Antibody Fv variants against a bacterial thioredoxin-like fold domain-containing protein

Target, a bacterial thioredoxin-like fold domain-containing protein: MELKVLGGGCANCHKLEQLCRQVVDELGFQASVELVTDIKEIMKYGIMSTPALVVNGKVAVAGRVPDKARLTSILTSAAAE

Starting Fv, numbered sequentially along each chain: VH: QVQLVQSGAEVKKPGASVKVSCKAFGYTSGFVFMHWVRQAPGQGLEWVGWILLQLDETNYAQKFQGRVTMTRDTSISTAYMELSRLRSDDTAVYYCARGHLWGDGPSAFKYWGQGTMVTVSS VL: DIQMTQSPSSVSASVGDRVTIACRASQSVGENLNWYQQRPGKAPQLLIYAADSLQSGVPSRFSGSGSGTDFTLTINSLQPEDFATYYCQQSFNSRLTFGGGTKLEIK

This is the structural model for those sequences.
């Protein structure tokens, strides 16, 4: 499972990155977590709001840091596919 | 605090072009998307496109592809929207709008220009 | 492009009433849904961003809810200054779209 956190290095971008690493660790997922800060690379995903979470190449969340329960649900669903 | 001031009203004939300016006042940091939104008389809001001021990147609504060009002059903090091959149904108020700083939260249009009336008549 | 459908297109109400306005997206936009108020002859003004976050200076009688495809703007205890047109707008992707608007008129 591949996780990319899209953002310009803001506080909420780091919060989302940290939350992703926490949930991945707690649930034992085999996943990589990468913070993407280059705006030209971010814009290739076609979003207008950051921070954003990309799960296996698809935008799952944009413009908000989800709470832990919602992030857990997103990642659990992605792992089952 | 951002204030957006647009150029004055324009009257054009069909087939002409119009270029509307939007000058920004106030400090901003980070990346800025300037959006253009139009509203025909008695009608709703219609997104025209945006320009990313720092990188001169643009994205236009499909309806306007090939007829709209968005530019900027950073030395005078001004964005421009040019619409070519005008027709009567392009008669509308054209707004510039921008959100709070991009890169921390969702994009929403907090700041709007006063609007520029463009009338296309024969 | 993501289509945004508002309902109703107009509503008549009295001062003090509670009014709800619906907005539906043709595909999920998550919480990337904004609401604007436009008074006659004026530029639109941001009311709500991120589905449920009240813009600074907006009265607490305004609230937003929803996620994914279905969203609601609610105005509790309608005031005279609230008679205006309301627009939803998705900001999920790079090709932003507005709903068709809801005109709120005094009964």
């Amino acid at each position: 499972m591949e996780l990319k956190v899209l953002g310009g290095g803001c506080a909420n971008c780091h919060k989302l990155e940290q939350l992703c690493r926490q949930v991945v660790d707690e649930l034992g997922f085999q996943a990589s977590v990468e913070l993407v800060t280059d705006i030209k690379e971010i814009m290739k995903y076609g979003i207008m709001s950051t921070p954003a979470l990309v799960v296996n190449g698809k935008v799952a969340v944009a413009g908000r840091v989800p709470d832990k329960a919602r992030l857990t649900s997103i990642l659990t669903s992605a792992a089952a596919e | 605090q951002v204030q957006l001031v647009q150029s004055g009203a324009e009257v054009k004939k069909p087939g002409a072009s119009v270029k509307v300016s939007c000058k920004a006042f106030g400090y901003t940091s980070g990346f800025v998307f300037m959006h253009w939104v139009r509203q025909a008389p008695g009608q709703g809001l219609e997104w025209v496109g945006w320009i990313l001021l720092q990188l001169d990147e643009t994205n236009y609504a499909q309806k306007f592809q090939g007829r709209v060009t968005m530019t900027r002059d950073t030395s005078i903090s001004t964005a421009y929207m040019e619409l070519s091959r005008l027709r009567s149904d392009d008669t509308a108020v054209y707004y510039c709008a921008r959100g709070h700083l991009w890169g921390d939260g969702p994009s929403a249009f907090k700041y709007w220009g006063q609007g520029t009336m463009v009338t296309v008549s024969s | 492009d993501i289509q945004m459908t508002q309902s109703p297109s107009s509503v008549s109400a009295s001062v003090g009433d509670r009014v709800t306005i619906a907005c539906r997206a043709s595909q999920s936009v998550g919480e990337n849904l904004n609401w604007y108020q436009q008074r006659p002859g004026k530029a639109p003004q941001l009311l709500i961003y991120a589905a449920d976050s009240l813009q600074s200076g907006v009265p607490s009688r305004f609230s937003g809810s929803g996620s994914g495809t279905d969203f609601t703007l609610t105005i509790n205890s309608l005031q005279p200054e609230d008679f205006a047109t309301y627009y939803c707008q998705q900001s999920f992707n790079s090709r932003l779209t507005f709903g068709g608007g809801t005109k709120l008129e005094i009964k």

All structures and binding outcomes here were predicted from modelled complexes, not measured.

1. When heavy-chain G103I and light-chain A50W were put into the starting design, the first baseline, predicted affinity roughly held. Ile103 packed against target Cys10 and Trp50 against target Gly63 and Arg64, but the original backbone hydrogen bonds to target Thr50 and Arg64 disappeared, as did one from heavy-chain Ser107 to target Ser49. The added packing may only have offset those losses, and the baseline was kept.

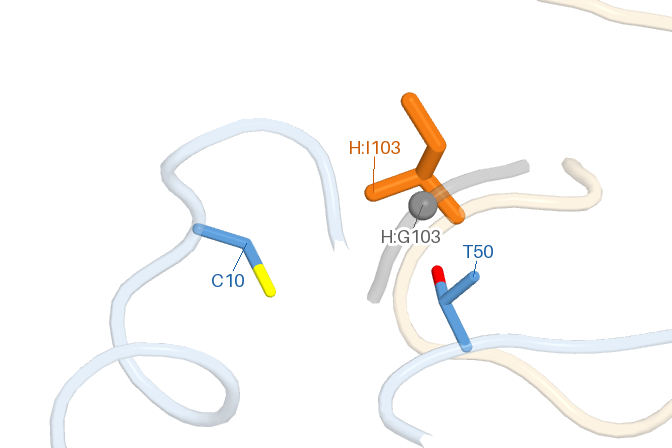
Heavy-chain G103I beside target Cys10 and Thr50, with the old side chain gray, the new one orange and target residues blue. These views use one predicted model apiece and draw its polar contacts as dashes; only those that persist from model to model count as bonds in the text.

2. For the variant with heavy-chain F31G and G103R, predicted affinity declined. Phe31 had rested on target Ile39, and the Gly103 backbone had bonded to target Thr50. The variant could not be placed reliably, but glycine has no side chain to replace the ring, so lost hydrophobic cover was one possible cause.

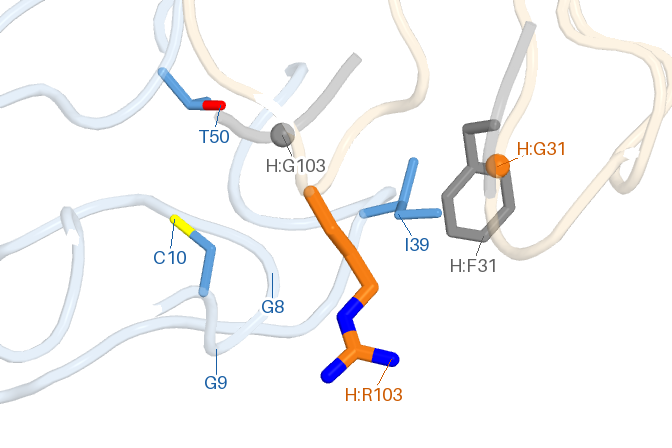
Heavy-chain F31G and G103R with target Cys10, Ile39 and Thr50.

3. The likely effect of heavy-chain L52K and G105I with light-chain E31R and N93Y was much weaker predicted binding. Leu52 had touched target Ile39 and Met43, Gly105 had bonded backbone to backbone with target Thr50, and Glu31 had paired with target Arg70. The new contacts were uncertain, though positive charges facing a hydrophobic patch and an arginine probably both fitted poorly.

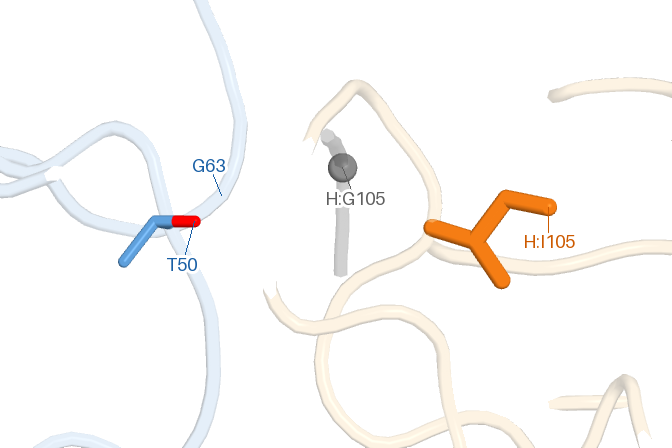
Heavy-chain G105I near target Thr50 and Gly63.

4. Computed for heavy-chain F33P and S107G: far weaker binding. Both original residues had lain against target Met48, and the Ser107 backbone had bonded to target Ser49. No dependable complex emerged. The pair may have uncovered the methionine, and proline may also have distorted the first heavy-chain loop.

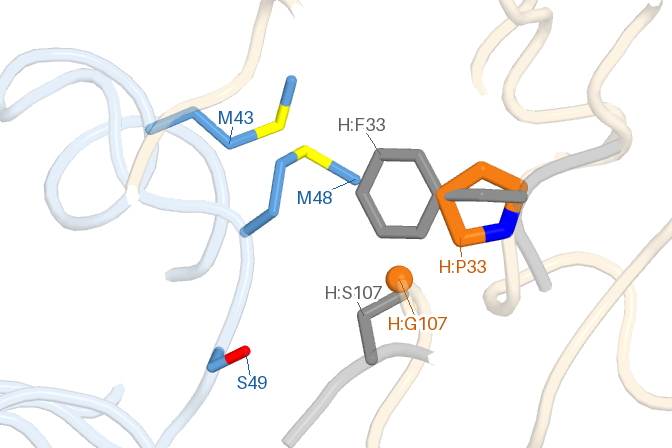
Heavy-chain F33P and S107G laid onto the baseline pose, with target Met43, Met48 and Ser49.

5. The interface after heavy-chain L52I, G103L and G105N with light-chain N93D was predicted to be much less stable. Both glycines had made backbone bonds to target Thr50, while Asn93 had only grazed the target. Larger residues may have reshaped the third heavy-chain loop, but the model was too uncertain to show this.

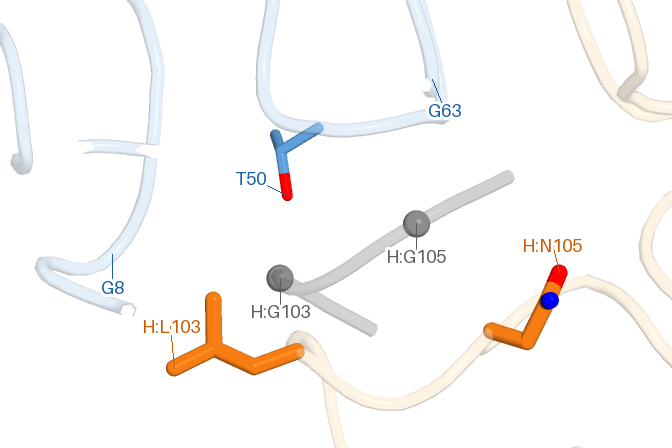
Heavy-chain G103L and G105N near target Gly8, Thr50 and Gly63.

6. With heavy-chain W102Y and G103H, the modelled grip was about as tight as before, and the baseline stood. Tyr102 kept the tryptophan's packing against target Ile39, Ile42, Met48 and Thr50 but lacked its hydrogen bond to the Met48 backbone. His103 only brushed target Gly8 and Thr50, without glycine's backbone bond. Aromatic packing therefore seemed more important here than either bond.

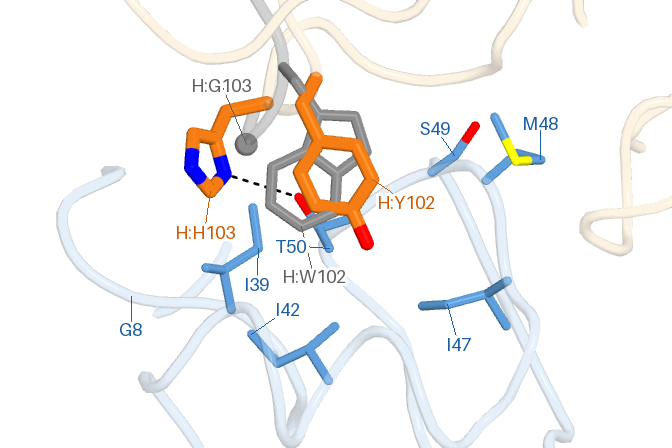
Heavy-chain W102Y and G103H with target Gly8, Ile39, Ile42, Met48 and Thr50.

7. When heavy-chain F31G and D104G and light-chain D52S and F92L were introduced, predicted affinity fell sharply. Phe31 had covered target Ile39, Asp52 had formed a salt bridge with target Arg64, and Phe92 had met target Val59 and Ala62; Asp104 was peripheral. Removing two rings and a charge pair together could explain the drop, although the variant's position was unresolved.

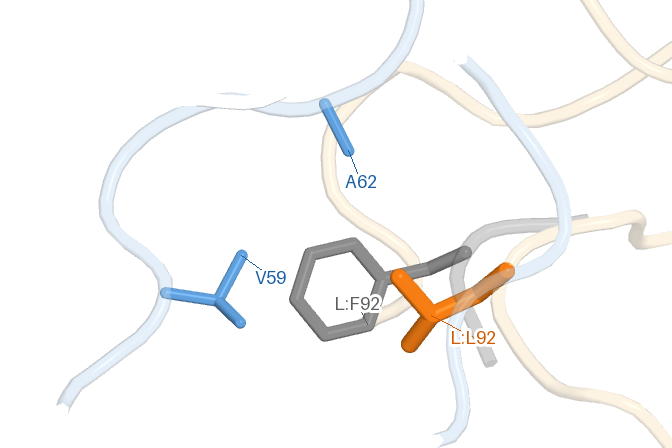
Light-chain F92L beside target Val59 and Ala62.

8. For the variant with heavy-chain L52V and G103S and light-chain E31A and N93P, computed affinity declined steeply, with no trustworthy arrangement to inspect. Alanine could not keep the salt bridge to target Arg70, and valine offered less reach toward target Ile39 and Met43. Proline might also have disturbed neighbouring light-chain Phe92 and Ser94, whose backbones had bonded to target Met48 and Gly46.

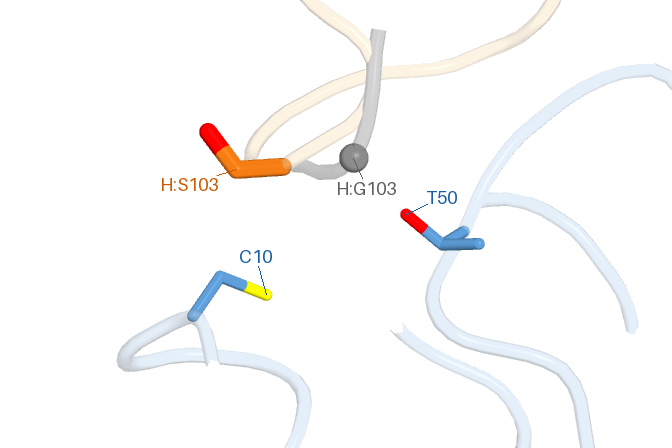
Heavy-chain G103S near target Cys10 and Thr50.

9. The expected effect of heavy-chain W102Y and P106H with light-chain E31Y and S91Y was weaker binding. The new geometry was uncertain. Since Tyr102 had been tolerated in variant 6, likelier causes were the lost charge opposite target Arg70 or crowding near target Ser49, which the small Pro106 and Ser91 had lightly touched.

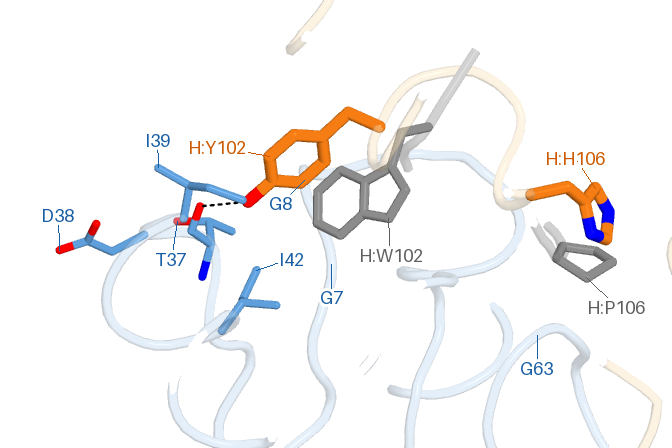
Heavy-chain W102Y and P106H with target Gly8, Ile39, Ile42 and Gly63.

10. Computed for heavy-chain F33V, L55Q, W102F and P106A: weaker binding. Phe33 and Trp102 had both contacted target Met48, and Leu55 had leaned on target Lys40. Smaller or more polar replacements probably thinned this packing, though no reliable structure supported that reading.

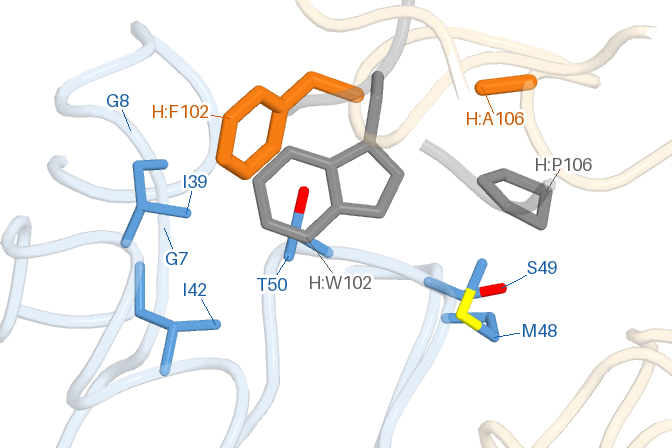
Heavy-chain W102F and P106A with target Ile39, Ile42, Met48 and Thr50.

11. The modelled interface after heavy-chain S107G and light-chain N93S was plausibly as stable as before, and neither substitution was kept. Gly107 gave up contact with target Met48 and the bond to target Ser49, while heavy-chain Leu52 left target Met43. Ser93, like asparagine, merely skimmed target Gly46 to Met48. This tolerance pointed toward F33P as the larger problem in variant 4.

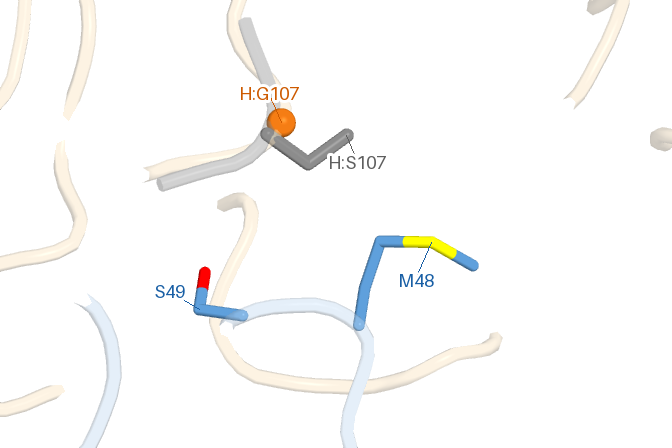
Heavy-chain S107G beside target Met48 and Ser49.

12. With heavy-chain G103E and P106D and light-chain F92L and N93R, the predicted grip was tighter, and this variant became the baseline. Leu92 retained the backbone bond to target Met48 but lost packing against target Val59 and Ala62, and the three charged residues made little or no contact. Heavy-chain Phe33 gained target Ile39, whereas heavy-chain positions 102, 103 and 107 lost hydrogen bonds. These contacts did not explain the gain.

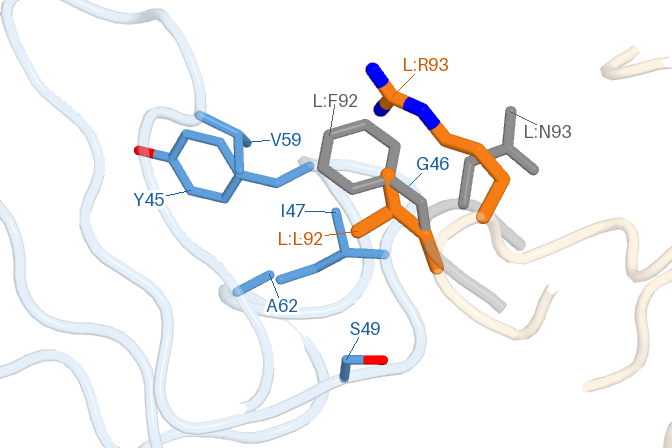
Light-chain F92L and N93R with target Tyr45, Gly46, Ile47, Val59 and Ala62.

13. When heavy-chain W102I and F109L were put into the new baseline, predicted affinity fell greatly. Ile102 still touched target Ile39 and Thr50 and added a backbone bond to Thr50, but no longer reached target Ile42. Heavy-chain Leu55 replaced Phe33 against target Ile39. Loss of the broad ring was a plausible cause, though position 109, off the target before and after, might have altered the loop's support.

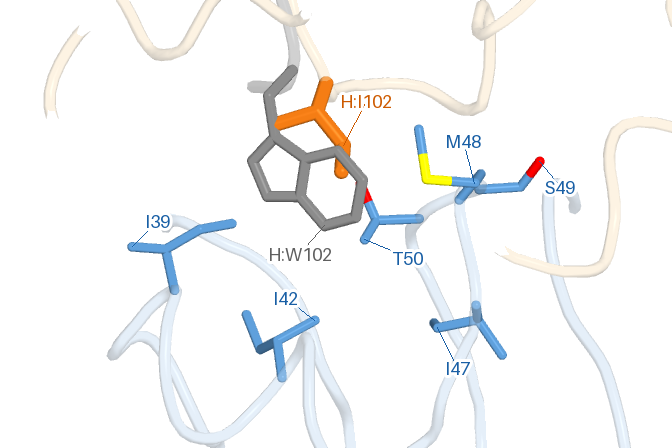
Heavy-chain W102I with target Ile39, Ile42, Met48 and Thr50.

14. For the variant with heavy-chain F33R, L52I and E103R and light-chain D52S, predicted affinity declined severely, and the complex was poorly defined. Phe33 had sat against target Ile39, Met43 and Met48, sharing the first two with heavy-chain Leu52. That nonpolar patch was probably a poor home for arginine, and D52S also removed the charge that paired with target Arg64.

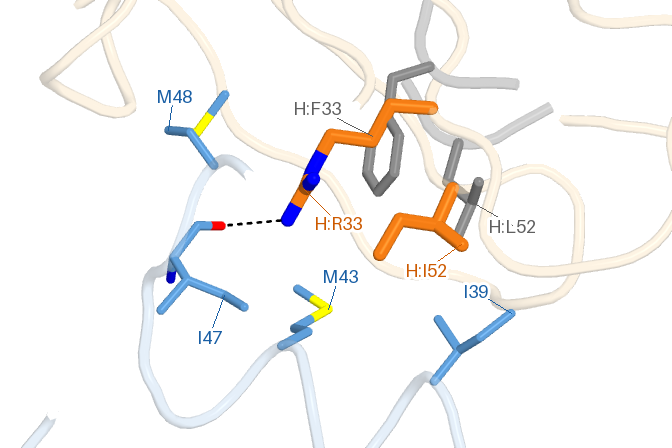
Heavy-chain F33R and L52I with target Ile39, Met43 and Met48.

15. The likely effect of heavy-chain E57I and light-chain G30F was much stronger predicted binding, and both were carried into the baseline. Gly30 had made no lasting contact, whereas Phe30 lay across target Val59, Ala60, Val61 and Ala62, a nonpolar strand suited to a flat ring. Ile57 exchanged a salt bridge with target Lys40 for packing against it and stayed on target Met43, which heavy-chain Phe33 and Leu52 released. Covering the strand seemed the clearest gain, but neither substitution was tested alone.

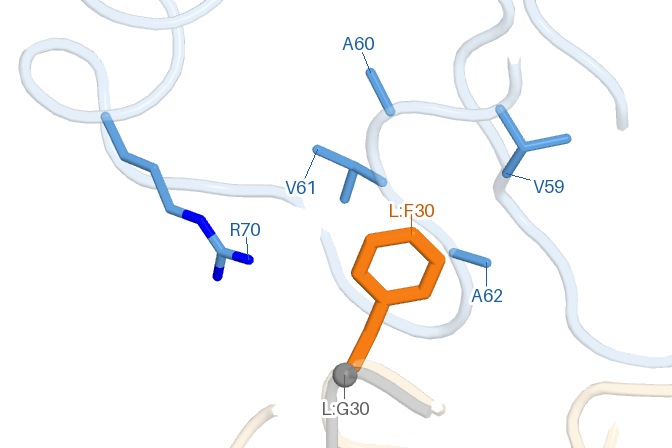
Light-chain G30F beside target Val59, Ala60, Val61 and Ala62.

16. Computed for heavy-chain I57L, W102S and G105N with light-chain N32T: weaker binding. Ser102 lost all the tryptophan's packing against target Ile39, Ile42 and Thr50, Leu57 left target Lys40, and Thr32 touched target Ser49 and Ala62 without asparagine's hydrogen bonds. Position 105 stayed marginal. New hydrogen bonds elsewhere, including heavy-chain Asp104 to target Asn12, apparently could not compensate.

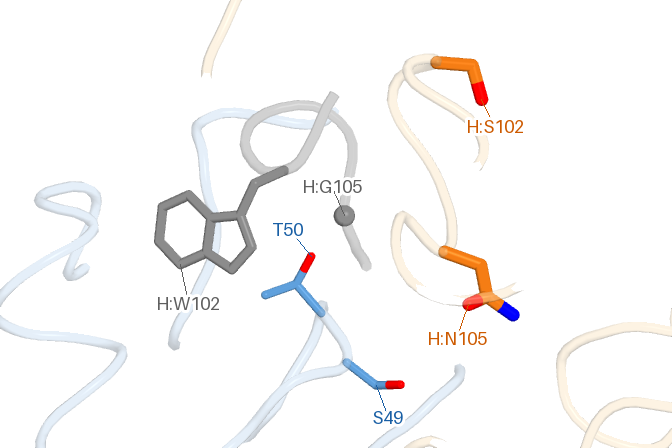
Heavy-chain W102S and G105N near target Ser49 and Thr50, with the baseline laid onto the new pose.

17. The interface after light-chain F30G and L92F was predicted to be far less stable. Gly30 left the target strand from Val59 to Ala62. Phe92 covered Val59 and Ala62 again, but lacked leucine's contact with target Ile47 and backbone bond to target Met48. Even with a new bond from light-chain Arg93 to target Tyr45, a ring at 92 seemed no substitute for one at 30.

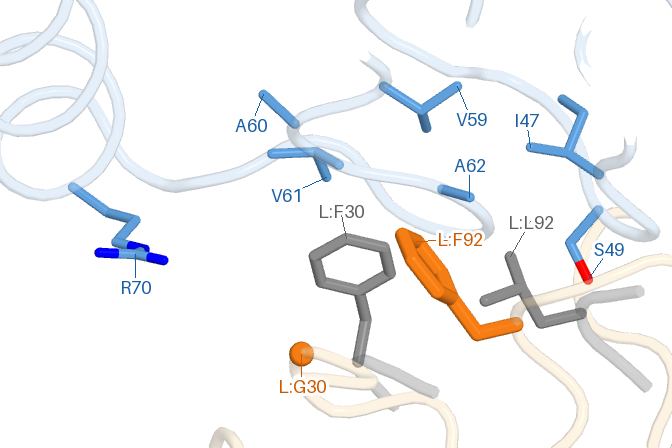
Light-chain F30G and L92F with target Ile47 and Val59 to Ala62.

18. With light-chain F30H and N32R, the modelled grip was much looser. His30 bonded to the target Val59 backbone but covered only Val59 and Ala60. Arg32 kept the bond to target Ala62 and added packing, but lost the bond to target Ser49, and heavy-chain Ile57 slipped off target Met43. The polar replacements probably matched this largely nonpolar surface less well.

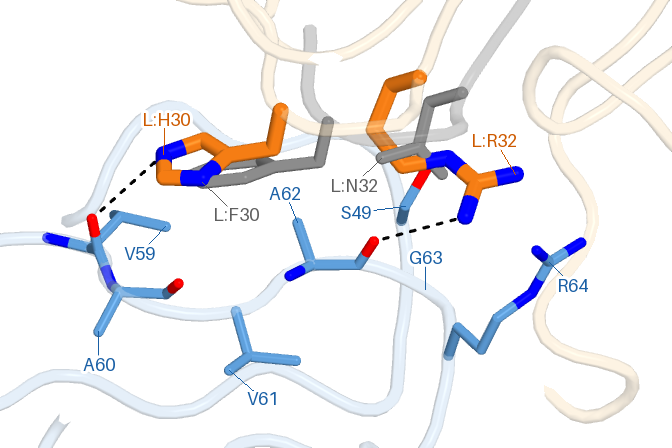
Light-chain F30H and N32R with target Ser49 and Val59 to Arg64.

Variant 15 was the best design overall, with a confidently modelled interface and far stronger predicted binding than the start. It carried heavy-chain E57I, G103E and P106D and light-chain G30F, F92L and N93R.

Final Fv: VH: QVQLVQSGAEVKKPGASVKVSCKAFGYTSGFVFMHWVRQAPGQGLEWVGWILLQLDITNYAQKFQGRVTMTRDTSISTAYMELSRLRSDDTAVYYCARGHLWEDGDSAFKYWGQGTMVTVSS VL: DIQMTQSPSSVSASVGDRVTIACRASQSVFENLNWYQQRPGKAPQLLIYAADSLQSGVPSRFSGSGSGTDFTLTINSLQPEDFATYYCQQSLRSRLTFGGGTKLEIK

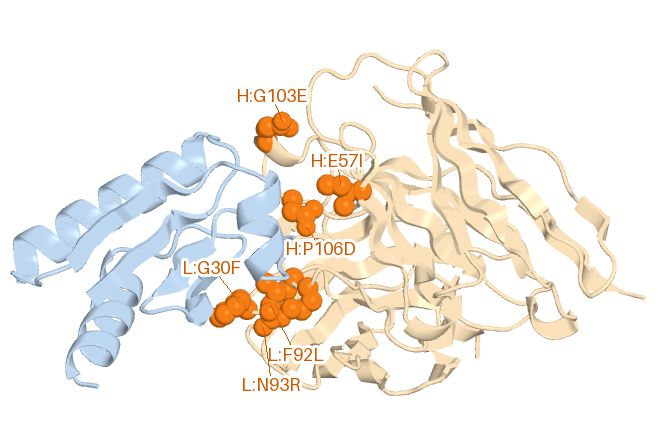
The final complex, with the target pale blue, the binder pale orange and side chains that differ from the start as orange spheres.

The predictions favored hydrophobic cover over two target surfaces. The helix from Ile39 to Met43 and nearby Met48 were met by aromatic residues at heavy-chain 31, 33, 50 and 102 and aliphatic ones at 52, 55 and 57. Position 102 appeared to need a large ring, with tyrosine a possible alternative to tryptophan. The target strand from Val59 to Ala62 was best served by phenylalanine at light-chain 30.

Around that packing, the favored design kept acidic light-chain Glu31 and Asp52 opposite target Arg70 and Arg64, and light-chain Asn32 bonded to target Ser49 and Ala62. The backbones of light-chain 92 and 94 paired with target Met48 and Gly46. Heavy-chain 103 and light-chain 93 accepted several side chains, depending on the accompanying changes.

Because substitutions always came in groups, individual roles remained inferences. With that limit, the predictions argued against shrinking the rings at heavy-chain 31, 33 and 102 or light-chain 30 to small residues, placing positive charge at heavy-chain 33 or 52, removing the light-chain salt bridges, or trading broad nonpolar contact for scattered hydrogen bonds.